Substitutions in a minibinder against an XRE-family transcriptional regulator

The site poses a mixed chemical problem: a helix exposes aromatic and aliphatic side chains, with both acids and bases close by. A binder has to cover the nonpolar surface while accommodating the charges around it. The target is a transcriptional regulator with an XRE-family helix-turn-helix domain from the Rhizobium/Agrobacterium group, and the binder is a helical protein of 80 residues. All structures and effects described here come from computation, not from experiment.

Target sequence: MPAAITNANLSKAPGQTDIDVGRKVRFQRIIHGLSQAELGNALSVARQQVQKYESGTNRLRGDQIVTLSRLFRVPMEYFYEPDPERSGLPFSVQQKADDDLLRFVRSKAGRELNAAFVRIRDPEGKRQVAALADSLAREERNGD

Starting binder: SSDLSPAELMYAMLEYMAERHARGESEEFEAFFEEFLDSQGIDPDEALSEDSALSREFRERRRRGEPTPKELFERYLESQ

Folding the sequences together gives this model.
Amino acid sequence: MPAAITNANLSKAPGQTDIDVGRKVRFQRIIHGLSQAELGNALSVARQQVQKYESGTNRLRGDQIVTLSRLFRVPMEYFYEPDPERSGLPFSVQQKADDDLLRFVRSKAGRELNAAFVRIRDPEGKRQVAALADSLAREERNGD
Amino acid sequence: SSDLSPAELMYAMLEYMAERHARGESEEFEAFFEEFLDSQGIDPDEALSEDSALSREFRERRRRGEPTPKELFERYLESQ
């Protein structure tokens, strides 16, 4: 079997991990009030290269991750941690309407609600919770 | 919500984090930040778009030499 088909060759191409890392870089840059050009200065790359890192088109090197870890004051593991709200499903693959549902299901509030809901043993109790949620979502019950 | 300025939203976020921490919840700033946005029904990608009012507020704070929201939360933790 040719050695050129190893995981090492796949690791050179952008993938889901690079998209997830890039998204975390963008999140941190924005909350620190930095422009892409300013982040580029910190990484000694052009602004356009930062754009590619943030989109996941290009992979950040390990030394760049160390620089970002120090700059943003996060451990290096932060960039590779699973994002429960985005885990396994790139944002660009999901339709906008489905994004809101998936974001809720993966959120802390969504997980807590669903965990509590499954603990309701009484089917009438489950129906009452669902009916209340429908009523609140319609907003018509408050309009009287 | 729609009545809060970006600065007011930022300080509401920090108050939310401090209250959660005071109740004994131990989370990183990033997790609390995302949970706060979720509690307000705010999409994180939309709130942190390049052109959002919140992103502009963070850039303006940095230009003024003011601490970031994360630095403010870290100072709160150190004071506890």

In the starting model, binder Phe29, Phe33, Leu48 and Phe58 together cover target Phe27, Ile30 and Ile31. Each mutant is built on and compared with the template, meaning the best design so far.

The first mutant is E27K/E34R/D38R. Binder Glu34, in helix 2, sits near the like charges of target Asp83 and Glu85, while loop residue Glu27 and helix 2 residue Asp38 have no lasting contacts. Adding these substitutions should make binding far weaker. The mutant cannot be placed reliably on the target, so no contacts explain the loss, and none of the three charge reversals can be singled out.

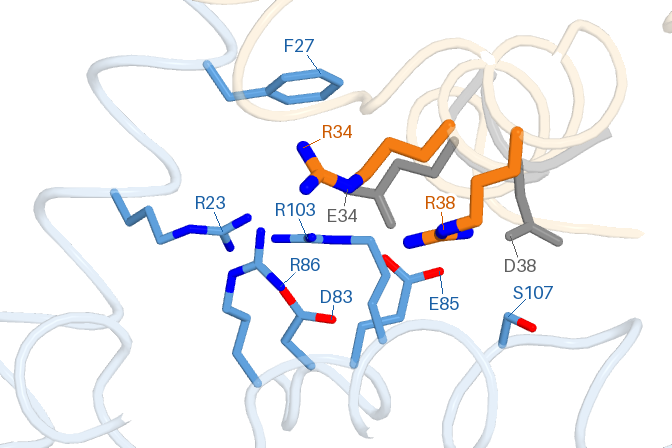
E34R and D38R overlaid on the template's pose near target Arg23, Asp83, Glu85 and Arg86, with old side chains gray, new ones orange and target residues blue. Dashes in these pictures mark polar contacts in a single prediction; the description keeps to bonds found in a majority of the models.

D38R/R59N pairs the same change at binder Asp38 with one in helix 4, where Arg59 rests against target Gly33. Basically, the pair pushes predicted binding sharply downward. Again no dependable binding mode emerges. Asparagine may be too short to reach the target loop, but its effect is not separated from that of D38R.

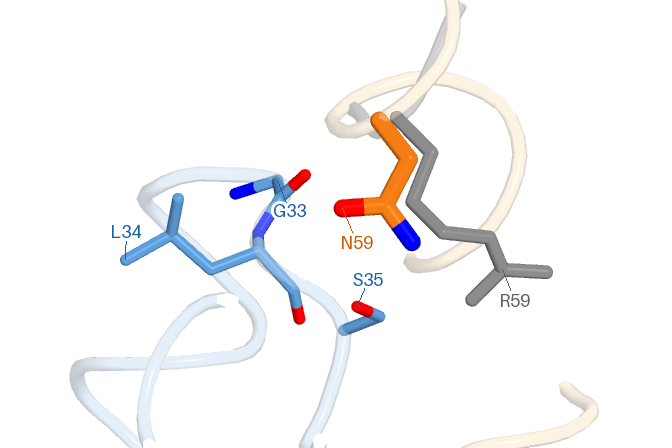
R59N overlaid on the template's pose beside target Gly33, Leu34 and Ser35.

E27K/E28S/D38R replaces three binder acids, two in a loop and one in helix 2, none in steady contact with the target. Given these substitutions, the mutant is expected to surpass the template, and it takes over that role. Of the new residues only Lys27 reaches the target, grazing Glu85. Binder Phe29 gains contact with target Phe27, and binder Glu30 trades target Gln28 for a salt bridge to Lys24 and a hydrogen bond to Tyr78. Binder Glu74 loses its bridge to target Arg73. The benefit may be indirect, perhaps from placing less negative charge near an acidic target loop. D38R is evidently tolerable in this combination.

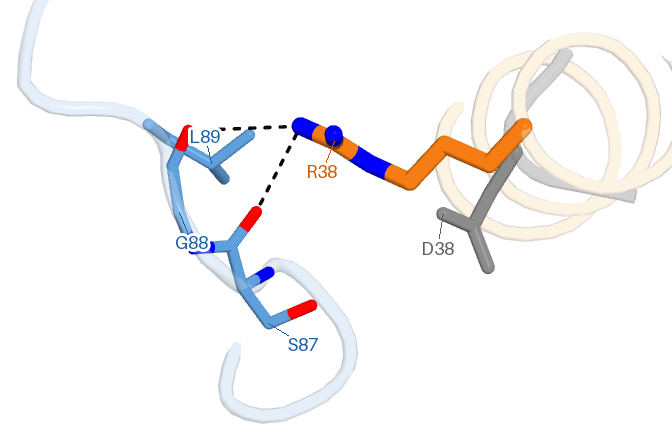
D38R near target Ser87, Gly88 and Leu89, with the earlier binder overlaid on the new pose.

K70E/E78W alters helix 5, where binder Lys70 brushes target Gln28, Ile31 and the stretch around Arg73, and binder Glu78 has no stable partner. The predicted effect on binding is a probable improvement, and both substitutions are carried forward. Glu70 hydrogen-bonds to target Gln28, while Trp78 makes no steady contact. The binder shifts, taking its Phe29 and Phe33 off target Ile31 and breaking the bond to target Tyr78. A carboxylate plausibly suits a spot near an amide and an arginine better than lysine does, although neither substitution is tested alone.

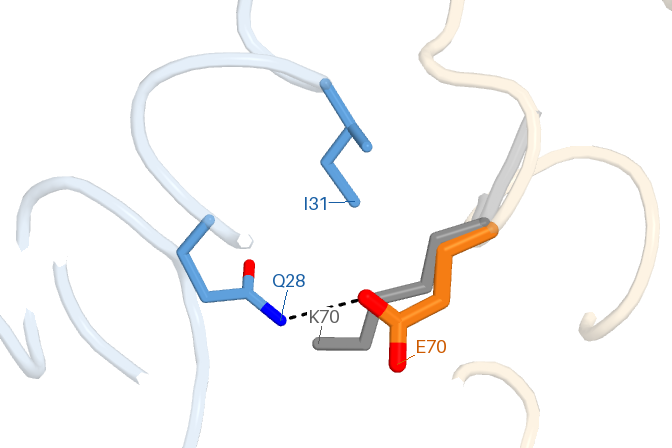
K70E beside target Gln28 and Ile31, with the earlier binder overlaid on the new pose.

S49Y/E71D changes a binder loop serine that lightly touches target Arg26 and a helix 5 glutamate that pairs with target Arg73. Modelled binding after this change is tentatively reduced, so the template stays. Asp71 keeps the salt bridge, and Tyr49 only skims target Arg26 and Ile30. As the binder moves, its Glu50 loses a bridge to target Arg26, which may outweigh the polar contacts that helix 2 gains with target Tyr78 and Arg23.

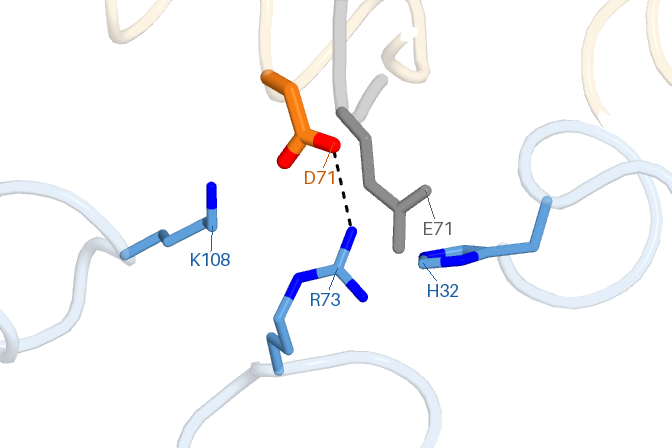
E71D with target His32, Arg73 and Lys108.

In K27E/F29W/L48F, binder Lys27 has no steady contact to lose, but Phe29 lies against target Phe27. Binder Leu48, in helix 3, covers target Phe27 and Ile30 and has a backbone hydrogen bond to target Arg26. Adding these substitutions should weaken binding greatly. No reliable complex is obtained. Two enlarged side chains might crowd target Phe27, though there are no contacts to confirm this, and the restored acid could also contribute.

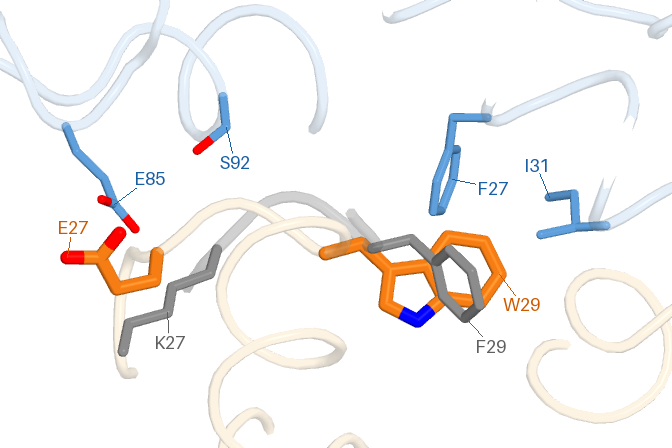
F29W and K27E overlaid on the template's pose near target Phe27, Ile31 and Glu85.

L48W/P69M/W78A replaces the same leucine along with two helix 5 residues: Pro69, which grazes target Ile31, and Trp78, which has no steady contact. In short, the set drives computed binding far down. Trp48 lies against target Arg26, Phe27 and Ile30, but the backbone hydrogen bond is gone. The displaced binder also loses the links from its Glu50, Thr68 and Glu70 to target Arg26, His32 and Gln28, respectively. Either the bulky indole or the removal of a proline that shapes the start of helix 5 could be responsible.

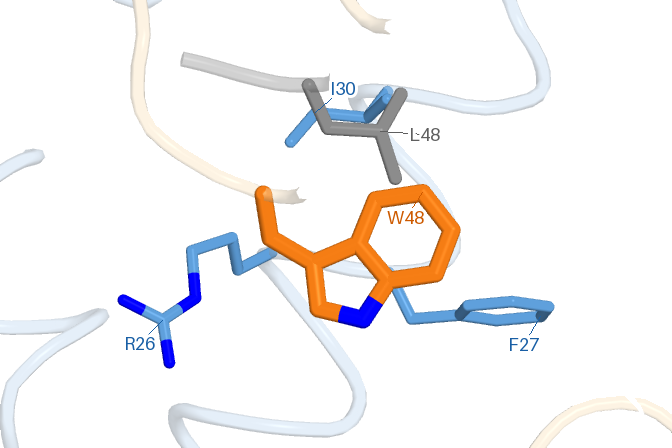
L48W with target Arg26, Phe27 and Ile30.

R62F/W78R changes binder Trp78 together with Arg62 of helix 4, which lies along target His32, Gly33 and Leu34 and forms a salt bridge with target Glu38. Given this pair, the mutant is expected to fall far short of the template. Phe62 retains only target Leu34, and Arg78 finds no partner. The likely cost is at position 62, since a phenyl ring can supply packing but no charge.

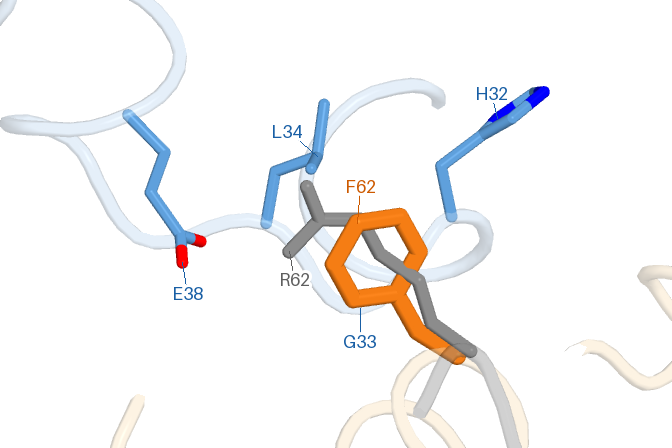
R62F with target His32, Gly33, Leu34 and Glu38.

E50K/E74D reverses the charge of binder Glu50, a loop residue that bridges target Arg26 and Arg29 while sitting near target Glu54. It also shortens binder Glu74, which has no lasting contact in this template. The forecast on the target is a probable, and large, impairment. Neither new residue holds a contact. Lysine is presumably repelled by the two arginines, and any relief near target Glu54 seems too small to compensate.

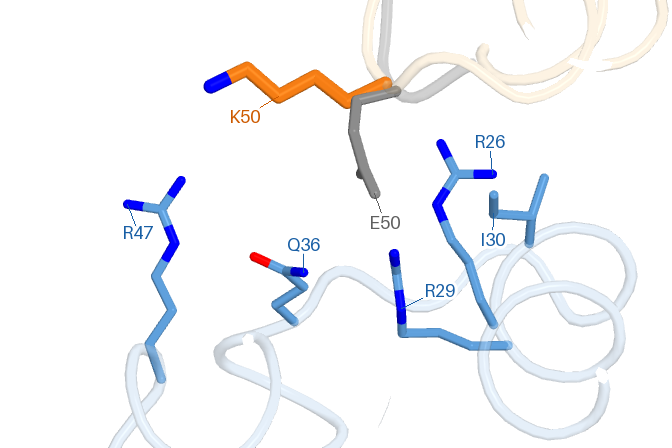
E50K with target Arg26, Arg29, Ile30, Gln36 and Arg47.

F33V/L77A trims two nonpolar binder residues: Phe33 of helix 2, which meets target Phe27, and Leu77 of helix 5, which does not steadily touch the target. Predicted binding afterward is reduced, tentatively. Val33 still reaches target Phe27, and binder Lys27 gains a salt bridge to target Glu85. Valine may bury less of the ring, or alanine may support the binder's own fold less well.

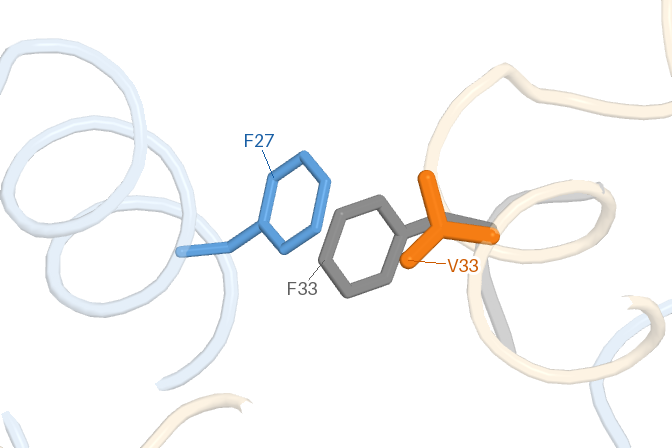
F33V beside target Phe27, with the template overlaid on the new pose.

E71Q neutralizes the binder glutamate that pairs with target Arg73. Adding it should make binding about the same, and the template is kept. Gln71 only brushes the arginine, while binder Glu30 regains its hydrogen bond to target Tyr78. Either this salt bridge is worth little, as is common for exposed ion pairs, or the recovered bond offsets it.

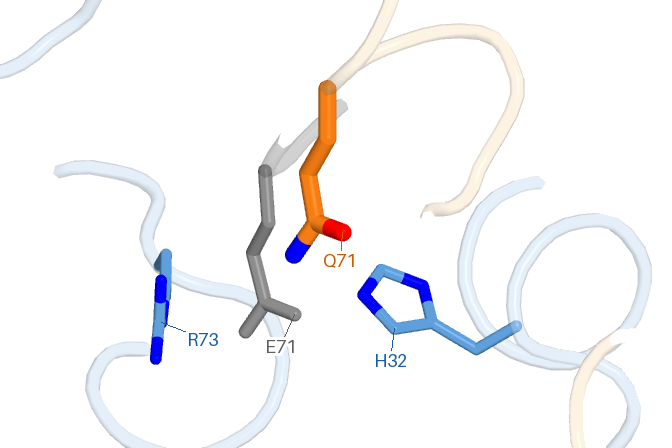
E71Q with target His32 and Arg73.

F33M/L48W changes two binder residues that share target Phe27, with Leu48 also covering target Ile30. Basically, the pair pushes modelled binding steeply downward. Both new side chains touch Phe27, and the backbone bond to target Arg26 survives, but Trp48 loses Ile30. New packing of binder Ser55 on target Ile30 and binder Glu50 on target Gln36 does not rescue the mutant. A second large loss involving tryptophan suggests that it fits position 48 poorly, though Met33 may share the blame.

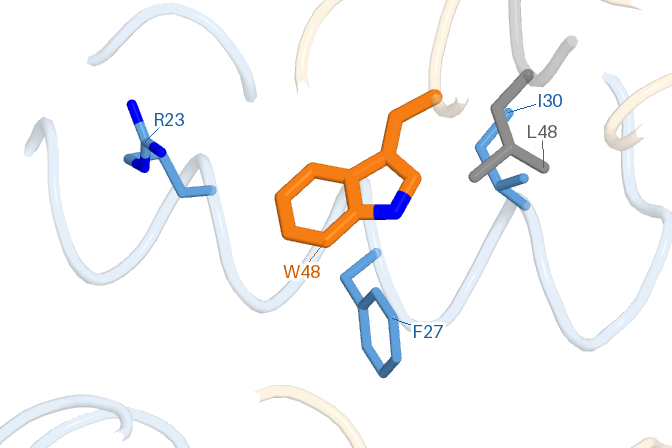
L48W with target Arg23, Phe27 and Ile30.

E34R reverses the charge of binder Glu34 in helix 2, which has no steady contact in the current template. Given E34R, the mutant is expected to outdo the template, and it is carried forward. The pose adjusts, and Arg34 lightly touches target Arg23 and Glu85. Such faint contacts explain little, but a better charge match with the target's acidic loop is plausible. The template now holds all three substitutions of the first mutant, so their predicted effect depends on the surrounding sequence.

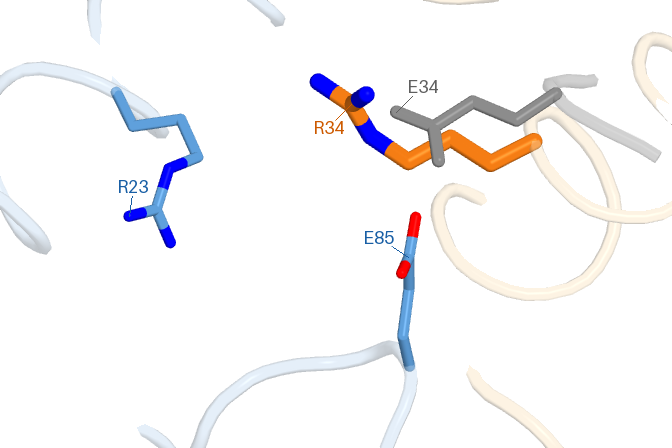
E34R with target Arg23 and Glu85.

L48V/S55Q/R59Y shortens the binder leucine that contacts target Arg26, Phe27 and Ile30. In helix 4, it replaces Ser55, which grazes target Ile30, and Arg59, which rests on target Gly33. The prediction for this set is a probable severe impairment. Val48 keeps only Ile30, which Gln55 also covers, and Tyr59 just reaches target Gly33 and Glu38. Contacts gained by binder Phe29 and Glu30 do not make up the difference. Valine's shorter reach and the looser fit at position 59 are both credible causes.

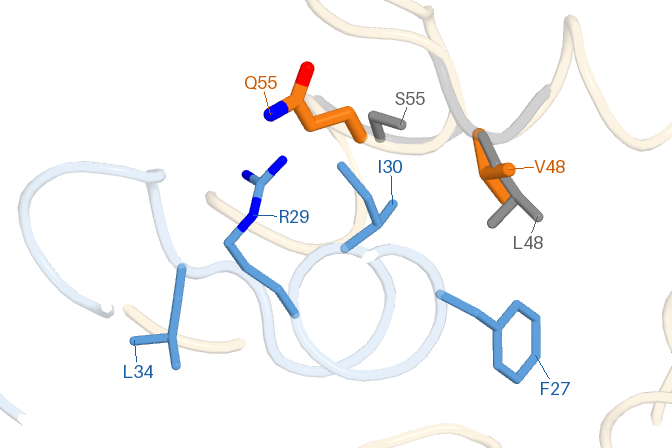
L48V and S55Q near target Phe27, Arg29, Ile30 and Leu34, with the template overlaid on the new pose.

R62F alone replaces the binder arginine that lies on target Gly33 and Leu34 and pairs with target Glu38. Computed binding after R62F is, tentatively, much reduced. Phe62 preserves the packing on both loop residues but cannot form the salt bridge. With no other substitution involved, the missing charge pair is the most likely explanation.

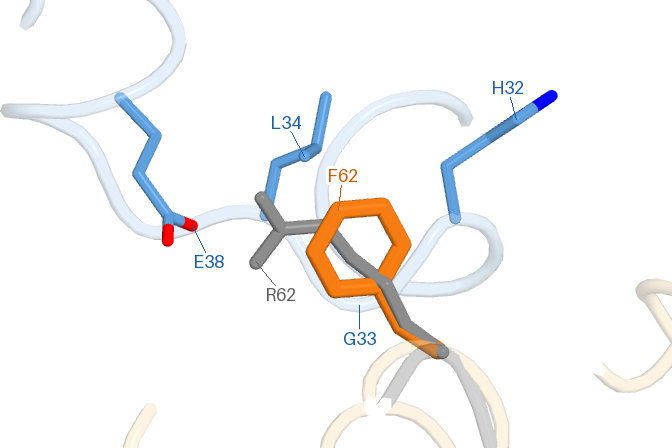
R62F near target His32, Gly33, Leu34 and Glu38, with the template overlaid on the new pose.

S26D/S49Y/S55M replaces three binder serines. Ser26, in a loop, has no stable contact, while Ser49 and Ser55 skim target Arg26 and Ile30, respectively. Adding the three should make binding weaker. Met55 spreads over target Ile30, Gly33 and Leu34, Tyr49 stays marginal, and Asp26 finds no partner. The shifted binder gains packing on target Ile31, but its Leu48 leaves target Phe27 and its Glu50 leaves target Arg26. The added contacts appear to be worth less than those lost.

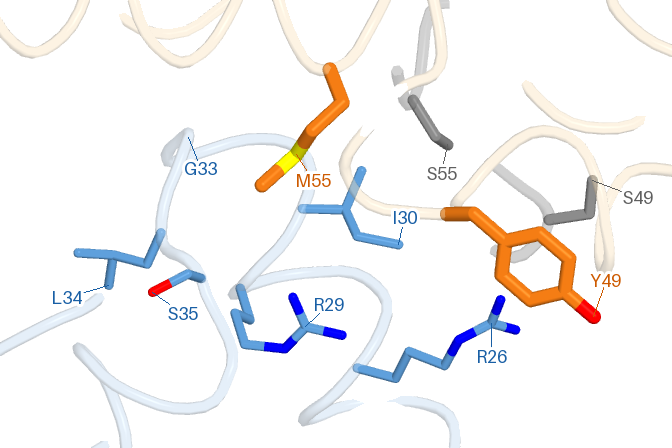
S55M and S49Y with target Arg26, Arg29, Ile30, Gly33 and Leu34.

R62W puts an indole in place of binder Arg62, the partner of target Gly33, Leu34 and Glu38. In essence, it sends predicted binding far downward. Trp62 touches only Leu34. As with phenylalanine, aromatic surface seems unable to stand in for the salt bridge.

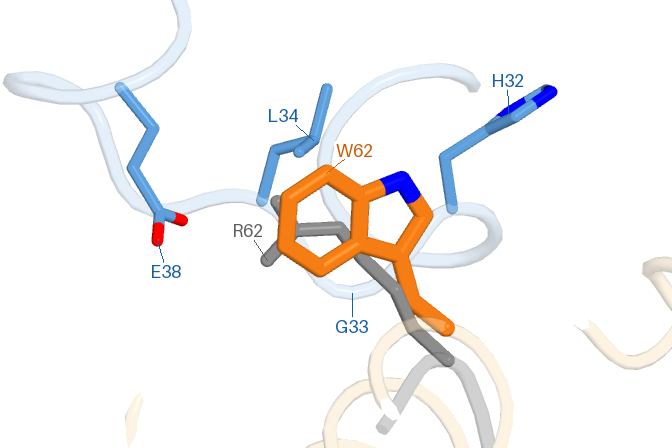
R62W with target His32, Gly33, Leu34 and Glu38.

The best design overall is E27K/E28S/E34R/D38R/K70E/E78W. Its interface is modelled with confidence, and it is predicted to bind far better than the starting binder.

Final binder: SSDLSPAELMYAMLEYMAERHARGESKSFEAFFREFLRSQGIDPDEALSEDSALSREFRERRRRGEPTPEELFERYLWSQ

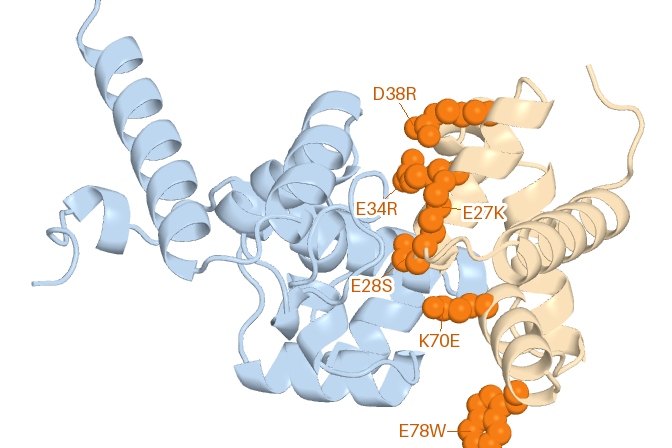
The final complex, with the target pale blue, the binder pale orange and side chains that differ from the start as orange spheres.

The predictions favor a nonpolar center with matched charges around it. Binder Phe29, Phe33, Leu48, Phe58 and Pro69 cover target Phe27, Ile30 and Ile31, while binder Arg59 and Thr68 rest on target Gly33 and His32. Leucine appears to be the preferred size at position 48, since every mutant with a larger or smaller residue there fares far worse, although each carries other substitutions too. The clearest preference is for arginine at binder position 62, opposite target Glu38. An acid at position 50, facing target Arg26 and Arg29, also looks important.

At the edges, the models favor a hydrogen-bond acceptor such as glutamate at binder position 70, near target Gln28, and a less acidic helix 2, whose Arg38 pairs with target Glu85 in the final complex. The charge at binder position 71 appears dispensable. The changes to avoid are aromatics at positions 48 and 62, a positive charge at 50 and, less certainly, tyrosine at 49 or the loss of the ring at 33.